# Recognizing a helical face of a Mor transcription activator domain

The site on this Mor transcription activator domain protein from Nitrosomonas sets nonpolar side chains among lysines, arginine and glutamates, nearly all on helices. A binder must cover the hydrocarbon while leaving the neighboring charges either paired or in water. Here the binder is a 112-residue nanobody, numbered sequentially rather than by an antibody scheme. All structures are models, so every effect on binding is a prediction, not a measurement.

Target sequence: MTHEIDQSLLPGILLEISELIGIKATLKLVAKYGGVRLYVPKTLRPDHDLVEIIGRESAEYMTDRFGGEVLEIPKATLANTALRNISIRQEYSFLSQRQLALKYQTTERHIRRILSGCDQNDNQMDLF

Starting nanobody: EVQLVESGGGLVQAGGSLRLSCVASGILSNSLFLAWYRQPPGNERDWVATIFFTYTVYADSVKGRFTVSRDNAKNTLYLQMNSLEPEDTATYYCWDLTRDIWGQGTLVTVSS

Predicted starting complex, target first:
């Protein structure tokens, strides 16, 4: 049951955030707020901590999408696989599947499964 | 059991440079979410820099002056600190966020 709990905390929110503000800003959020709840204000003040951490443009995207919401930012201990998969998907714009497999020390089959959008393959590799 | 040991701290004049090292007792890999944090005297611990695969990210206060890197063959994470200022005075910690392991810290004092 532990795997179900971990998945319920993680992949959707980090993927959505990364598509909105990019992997680098997402890494900053995990580093600063990992394991805590983040309130995203409806109105963004220039001196808000979010602006300082991820920059004004990224913070505005967050307020446009999540304003008034409380987000659970996963700890890196729980988010590692999701962060890796997010970076793989973004780098596919300029790296081949073979280059990704070498860089991330995995197989091309595993890379293809990540790119197809089925993250459960991380736990059920090589099913017939 | 993996341990992290920081070194390279010391007293340096403003404008100077230091390189901090964090040696792991186990294997480092690109998949680890590794970071540097610092705690100024009398203040809370604050994030400085993170490395994850090929991505490096920095707090705005150190961007352009500090560089995080890693040498997996030596099981070592580095922080190159240039153009040091008195406000950089702090105890610096390396942290393996993926495995939630952190070291004892190394003190950096920047004098004017």

At the start, binder F33 in CDR1 and F52 and Y55 in CDR2 gather around target L27. From the framework, W47 lies against target K28 and A31, Y37 hydrogen-bonds to the A31 backbone, and D46 forms a salt bridge with target K32. Binder S31 and T98 both hydrogen-bond to target N80. Each variant carries replacements in the nanobody and is compared with the incumbent, the best design so far, from which it is made.

## D100→I

With D100→I in CDR3, the nanobody is predicted to bind far worse. The aspartate only grazes target K75 and T77, yet the variant has no reliable pose. A carboxylate near K75 may supply an attraction that isoleucine cannot.

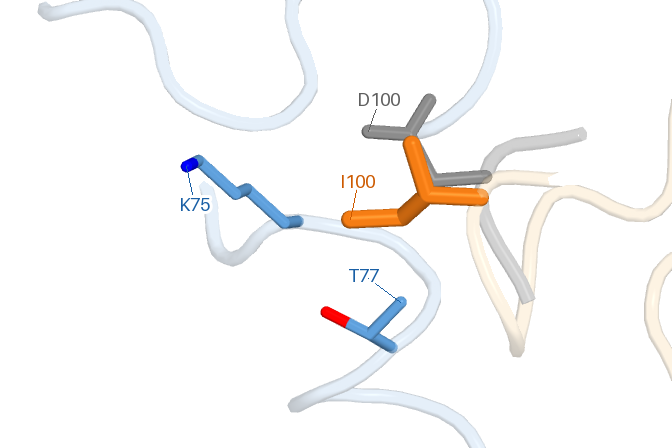
D100→I beside target K75 and T77, with the old side chain gray, the new one orange and target residues blue. In every panel, a dashed line is a polar contact in that particular model; the text goes by what most predictions agree on, which may be fewer bonds.

## T54→S

T54→S in CDR2 is predicted to be neutral and is not adopted. Serine keeps the hydrogen bond to target K103 but loses threonine's packing against it, which suggests that the methyl group contributes little.

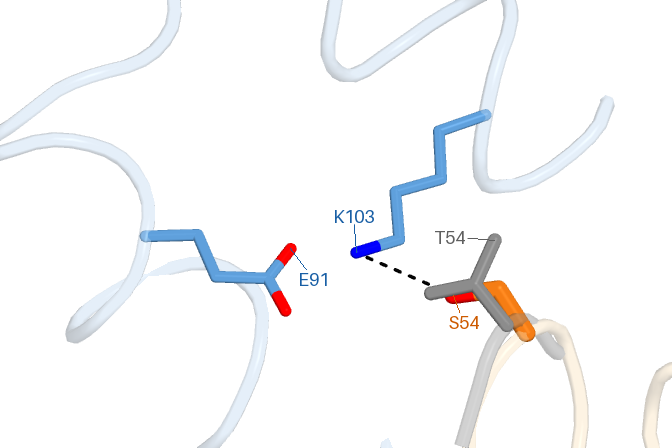
T54→S with target E91 and K103.

## Y55→R

The CDR2 replacement Y55→R is far inferior by the score. Tyrosine lies against target I23, K24, L27, S87 and E91 and hydrogen-bonds to E91; the arginine variant cannot be placed with confidence. Although arginine could in principle pair with E91, its charge probably suits the rest of this partly nonpolar patch poorly.

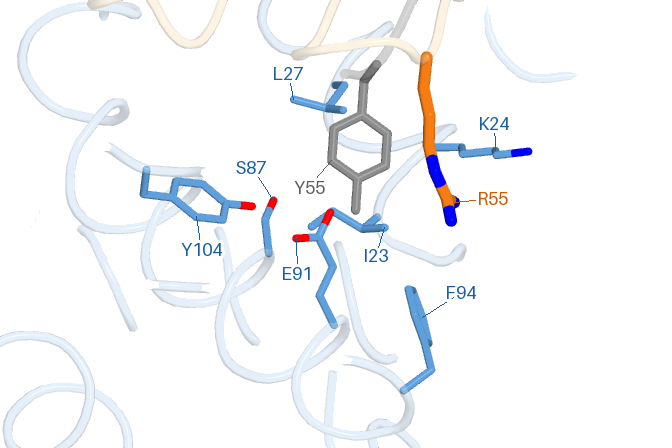
Y55→R among target I23, K24, L27, S87 and E91.

## Y55→W and V57→I

Together, Y55→W and V57→I are predicted to be strongly deleterious. Binder V57 rests on target K24 and K28, sharing K24 with Y55. Enlarging both side chains may crowd this helix, but no dependable pose emerges, and neither replacement can be blamed alone.

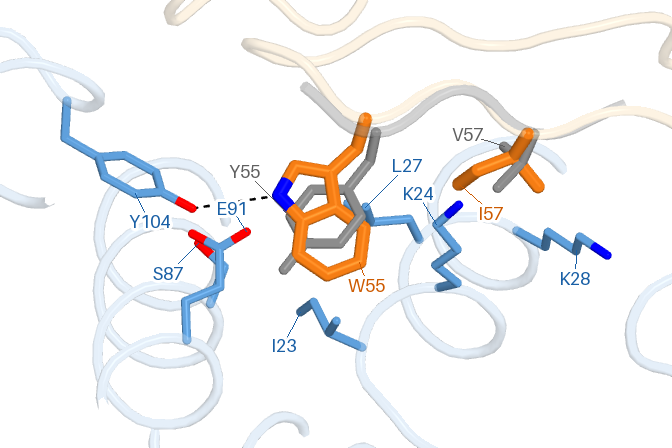
Y55→W and V57→I with target I23, K24, L27, K28 and E91.

## T54→V and R99→T

The variant combining T54→V with R99→T in CDR3 is predicted to bind much worse, and its placement is uncertain. Valine lacks the hydroxyl that bonds to target K103, while R99 only brushes target T77. Loss of the hydrogen bond is a plausible cause, though the two effects are not separated.

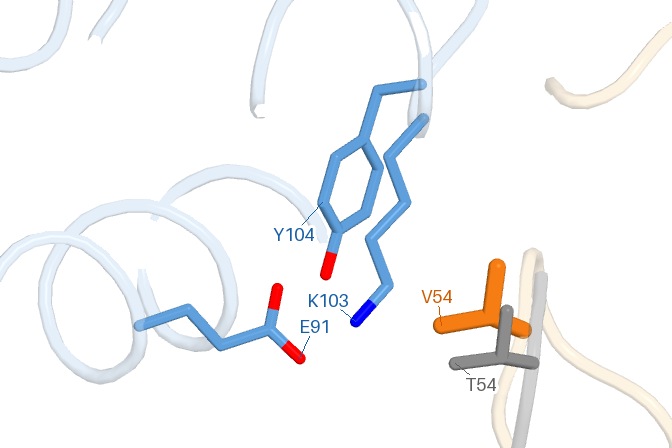
T54→V with target E91, K103 and Y104.

## F52→Y

F52→Y is predicted to be highly deleterious. The phenyl ring sits against target L27, L83 and R84, and adding a hydroxyl leaves no convincing pose. That group may lack room, or may be buried without a hydrogen-bond partner.

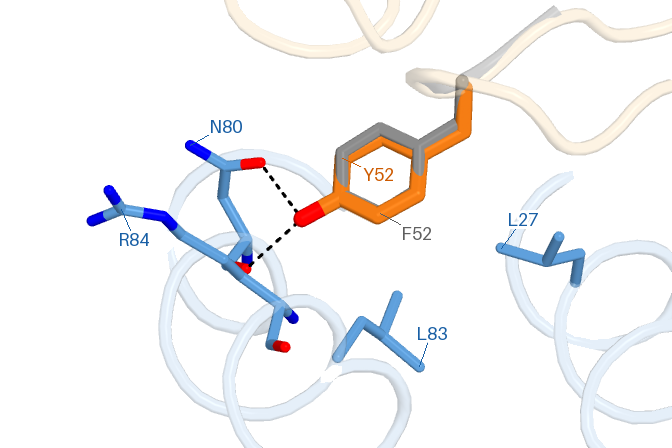
F52→Y among target L27, N80, L83 and R84.

## L97→D

By the score, L97→D in CDR3 is greatly inferior. Leucine makes only glancing contact with target A31, A76 and T77, and the variant has no trustworthy pose. These uncharged neighbors would presumably offer a carboxylate little in return for lost water.

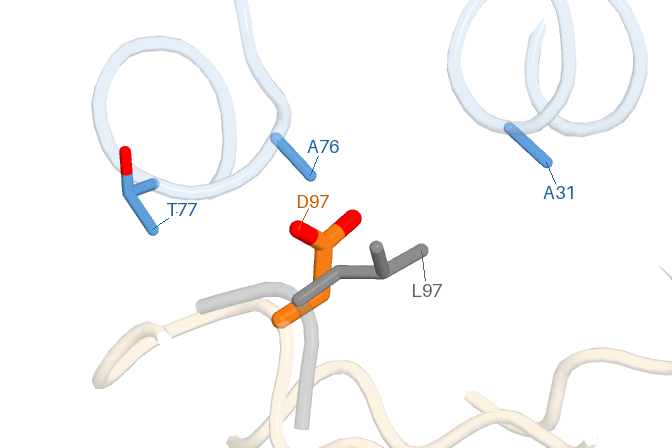
L97→D near target A31, A76 and T77.

## S31→K and D100→K

Introducing S31→K in CDR1 along with D100→K gives a variant predicted to bind far worse. It cannot be reliably positioned, so the fate of the bond from the S31 backbone to target N80 is unknown. Lysine at 100 could repel target K75, but either added charge may be responsible.

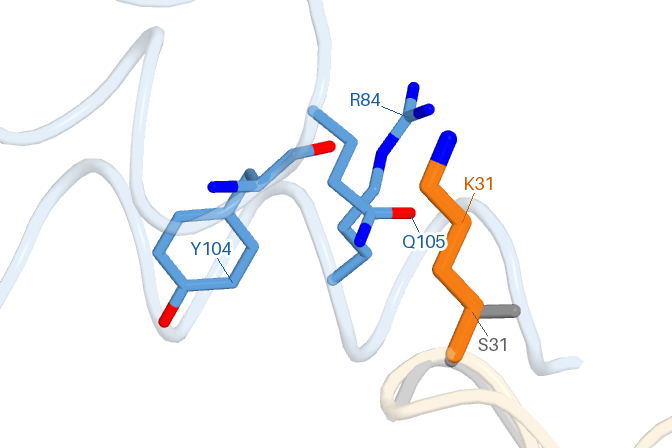
S31→K laid onto the incumbent's pose, with target R84, Y104 and Q105.

## L97→W and D100→N

The pair L97→W and D100→N is far inferior by the score. Both original residues lightly touch the target around T77, and the variant yields no credible pose. Added bulk at 97, lost charge at 100, or both could account for this.

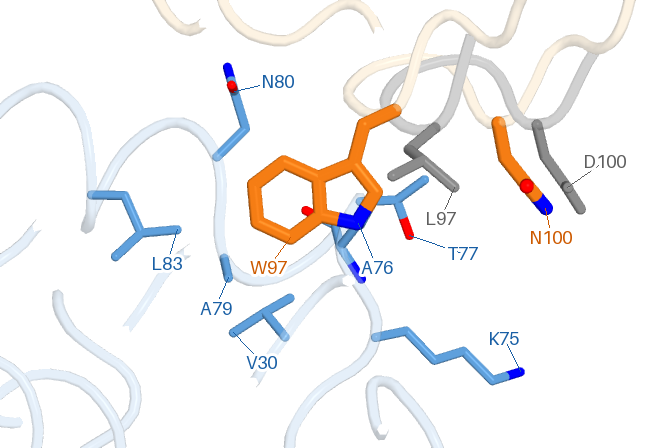
L97→W and D100→N with target V30, K75, A76 and T77.

## S31→G

S31→G is predicted to bind better, and this variant displaces the starting design as incumbent. The hydrogen bond to target N80 comes from the backbone and survives removal of the side chain. The contacts do not explain the gain; glycine may let the loop adopt a less strained shape.

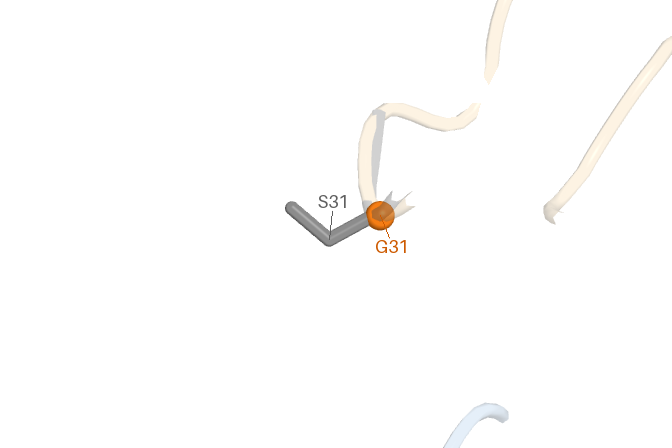
S31→G, with no target residue close enough to be drawn.

## Y58→R

Y58→R in CDR2 is predicted to be strongly deleterious. Either side chain just reaches target K28, and binder F52 even gains packing against target N80. Repulsion from K28 is conceivable, but the contacts give no clear cause.

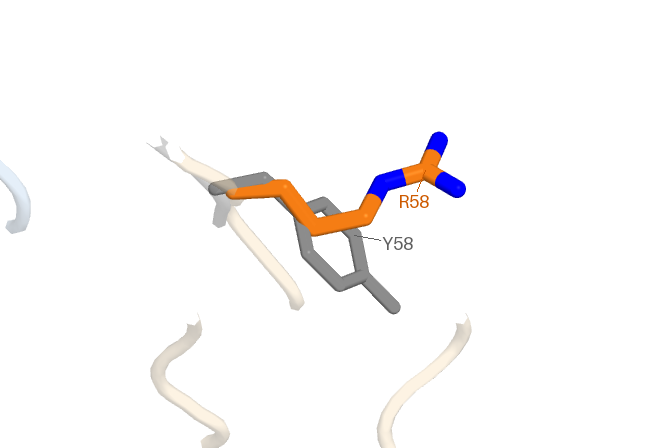
Y58→R, with no target residue near enough to show.

## Y58→W

With Y58→W, predicted binding is also much worse. The marginal contact with target K28 is unchanged. Since a charged and an aromatic replacement both fare badly, tyrosine may serve the nanobody's own structure here.

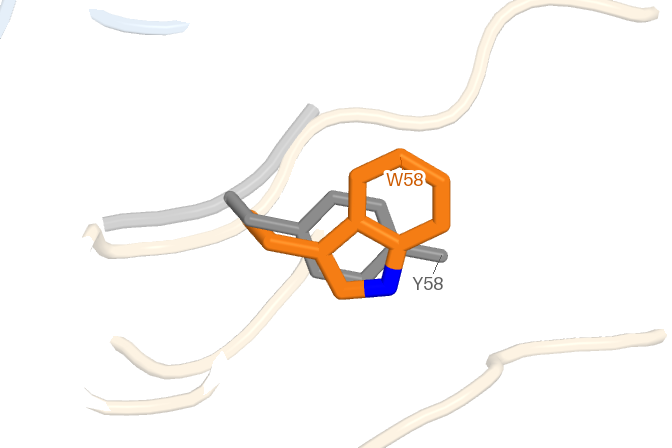
Y58→W, with no target residue within drawing range.

## Y55→E

Y55→E is far inferior to the incumbent by the score. It removes the ring that spans target I23, K24 and L27, and no secure pose remains. Lost packing, compounded by a negative charge facing target E91, is the likely explanation.

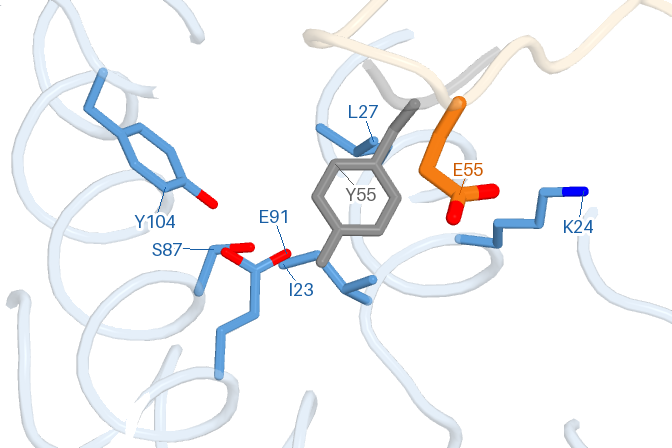
Y55→E among target I23, K24, L27, S87 and E91.

## L97→W

On its own, L97→W is predicted to bind far worse. Where leucine skims target A76 and T77, tryptophan presses against V30 and A76, and binder V57 gains contact with target L27. However, binder F33 loses its packing on target A31 and A76. The indole appears to compete with F33 for the same surface, showing that new contacts can come at a neighbor's expense.

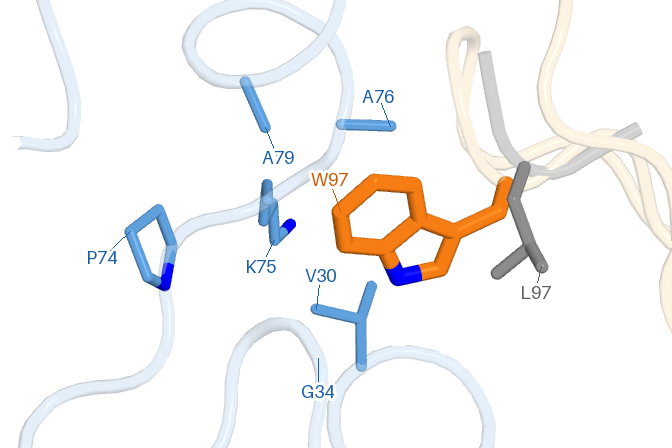
L97→W with target V30, G34, K75 and A76.

## F52→R and L97→Y

Combined, F52→R and L97→Y are predicted to be severely deleterious, and the pose is unresolved. One puts a charge where a phenyl ring meets target L27, L83 and R84; the other adds bulk near target A76 and T77. Either could be costly, given the earlier variants at these positions.

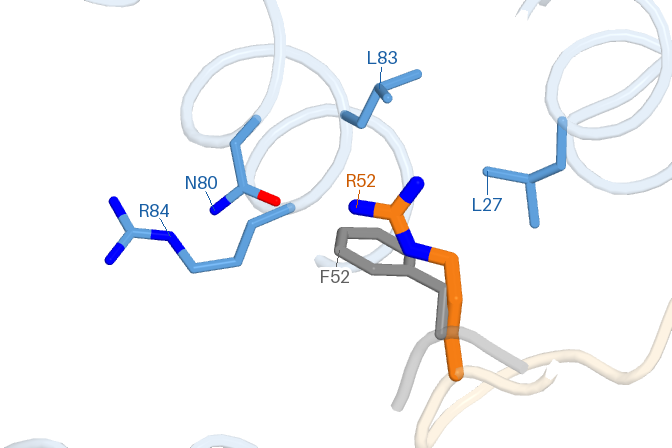
F52→R laid onto the incumbent's pose, with target L27, N80, L83 and R84.

## F53→Y

F53→Y in CDR2 is predicted to be beneficial and joins G31 in the incumbent. Both rings lie against target R84 and Y104, and no new hydrogen bond appears to explain the gain. These neighbors are more polar than the leucines beside binder F52, so a hydroxyl may more easily stay hydrated here.

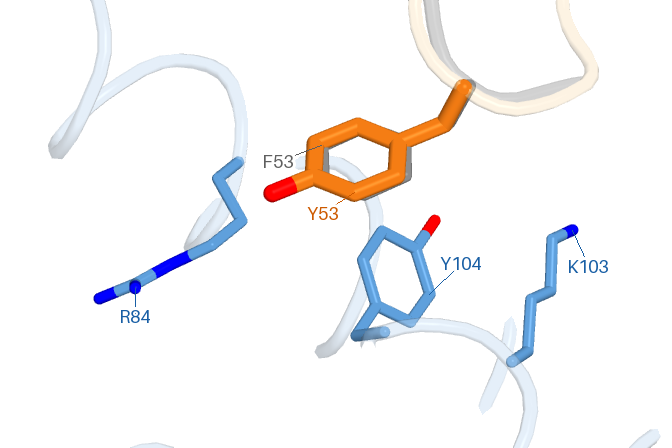
F53→Y with target R84, K103 and Y104.

## F33→M and Y55→H

The combination of F33→M and Y55→H is predicted to be neutral, so the incumbent stands. Methionine keeps contact with target L27, V30 and A76 but gives up A31 and L83. Histidine packs only against L27 and hydrogen-bonds to target S87 instead of E91. Meanwhile, binder F52 gains target N80 and binder L97 gains target A31. A smaller polar ring is thus tolerated at 55 in this setting, although the replacements may offset each other.

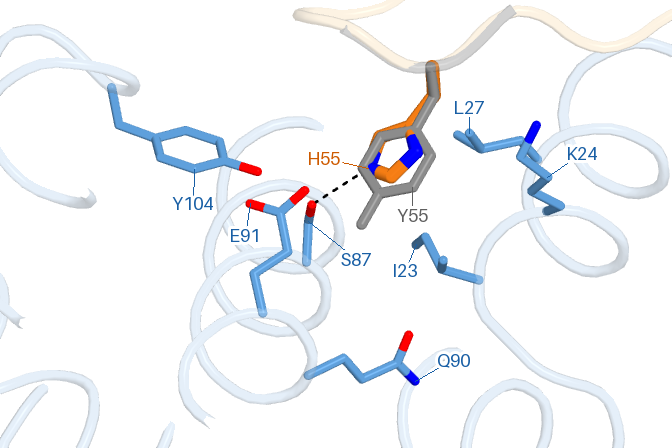
Y55→H with target L27, S87, Q90 and E91.

## F33→M and T54→S

Pairing F33→M with T54→S is superior by the score, and both are carried forward. Methionine covers target L27, V30, A31 and A76, losing only L83, while binder L97 gains packing against A31. Serine retains the bond to target K103. Because T54→S alone is neutral in the starting design, the flexible methionine is the likelier source of the gain, but it is never tested alone.

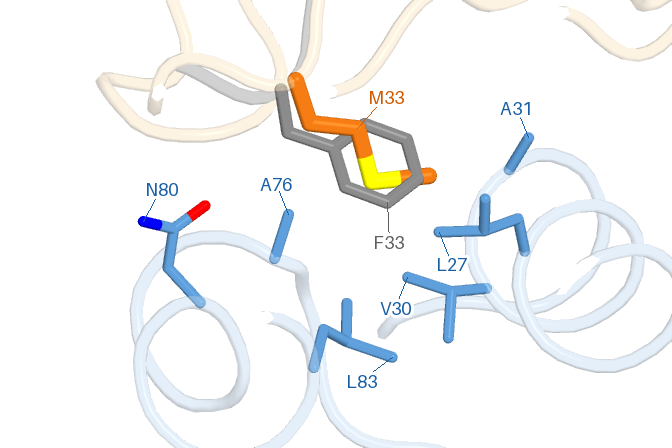
F33→M among target L27, V30, A31, A76, N80 and L83.

## The resulting design

The best design carries S31→G, F33→M, F53→Y and T54→S, and is predicted to bind far better than the start, with a confidently modeled interface.

Final nanobody: EVQLVESGGGLVQAGGSLRLSCVASGILSNGLMLAWYRQPPGNERDWVATIFYSYTVYADSVKGRFTVSRDNAKNTLYLQMNSLEPEDTATYYCWDLTRDIWGQGTLVTVSS

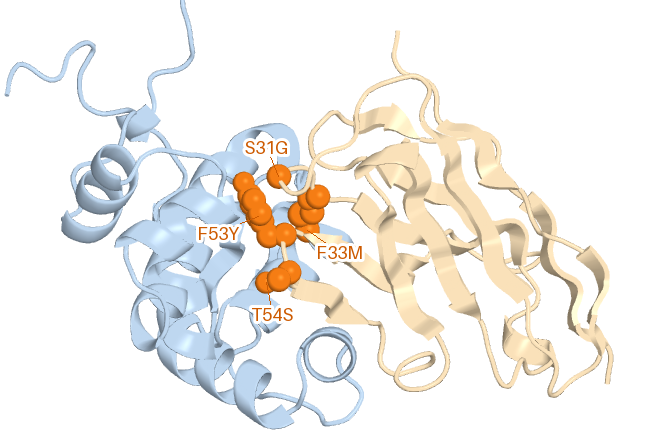
The final complex, with the target pale blue, the binder pale orange and side chains that differ from the start as orange spheres.

## What this target asks of a binder

The predictions favor a nonpolar center of closely fitted side chains: binder M33 over target L27, V30, A31 and A76, a leucine at 97 alongside it, and phenylalanine at 52 against target L27, L83 and R84. Position 55 suits a ring that can both pack and hydrogen-bond, as tyrosine does with target E91. Binder Y37, D46, W47, V57 and T98 keep their starting contacts, though none is varied alone.

Around this center, the models favor glycine at 31 with its backbone bonded to target N80, tyrosine at 53 against target R84 and Y104, and a small hydroxyl-bearing residue at 54 for target K103. They also favor aspartate at 100, which forms a salt bridge with target K75 in the final model.

They argue against charge at 55 or 97, a hydroxyl on the ring at 52, and a large aromatic at 97. Slight contact is no sign that a position is free to change: every variant that replaces binder Y58, L97 or D100 is predicted to bind far worse.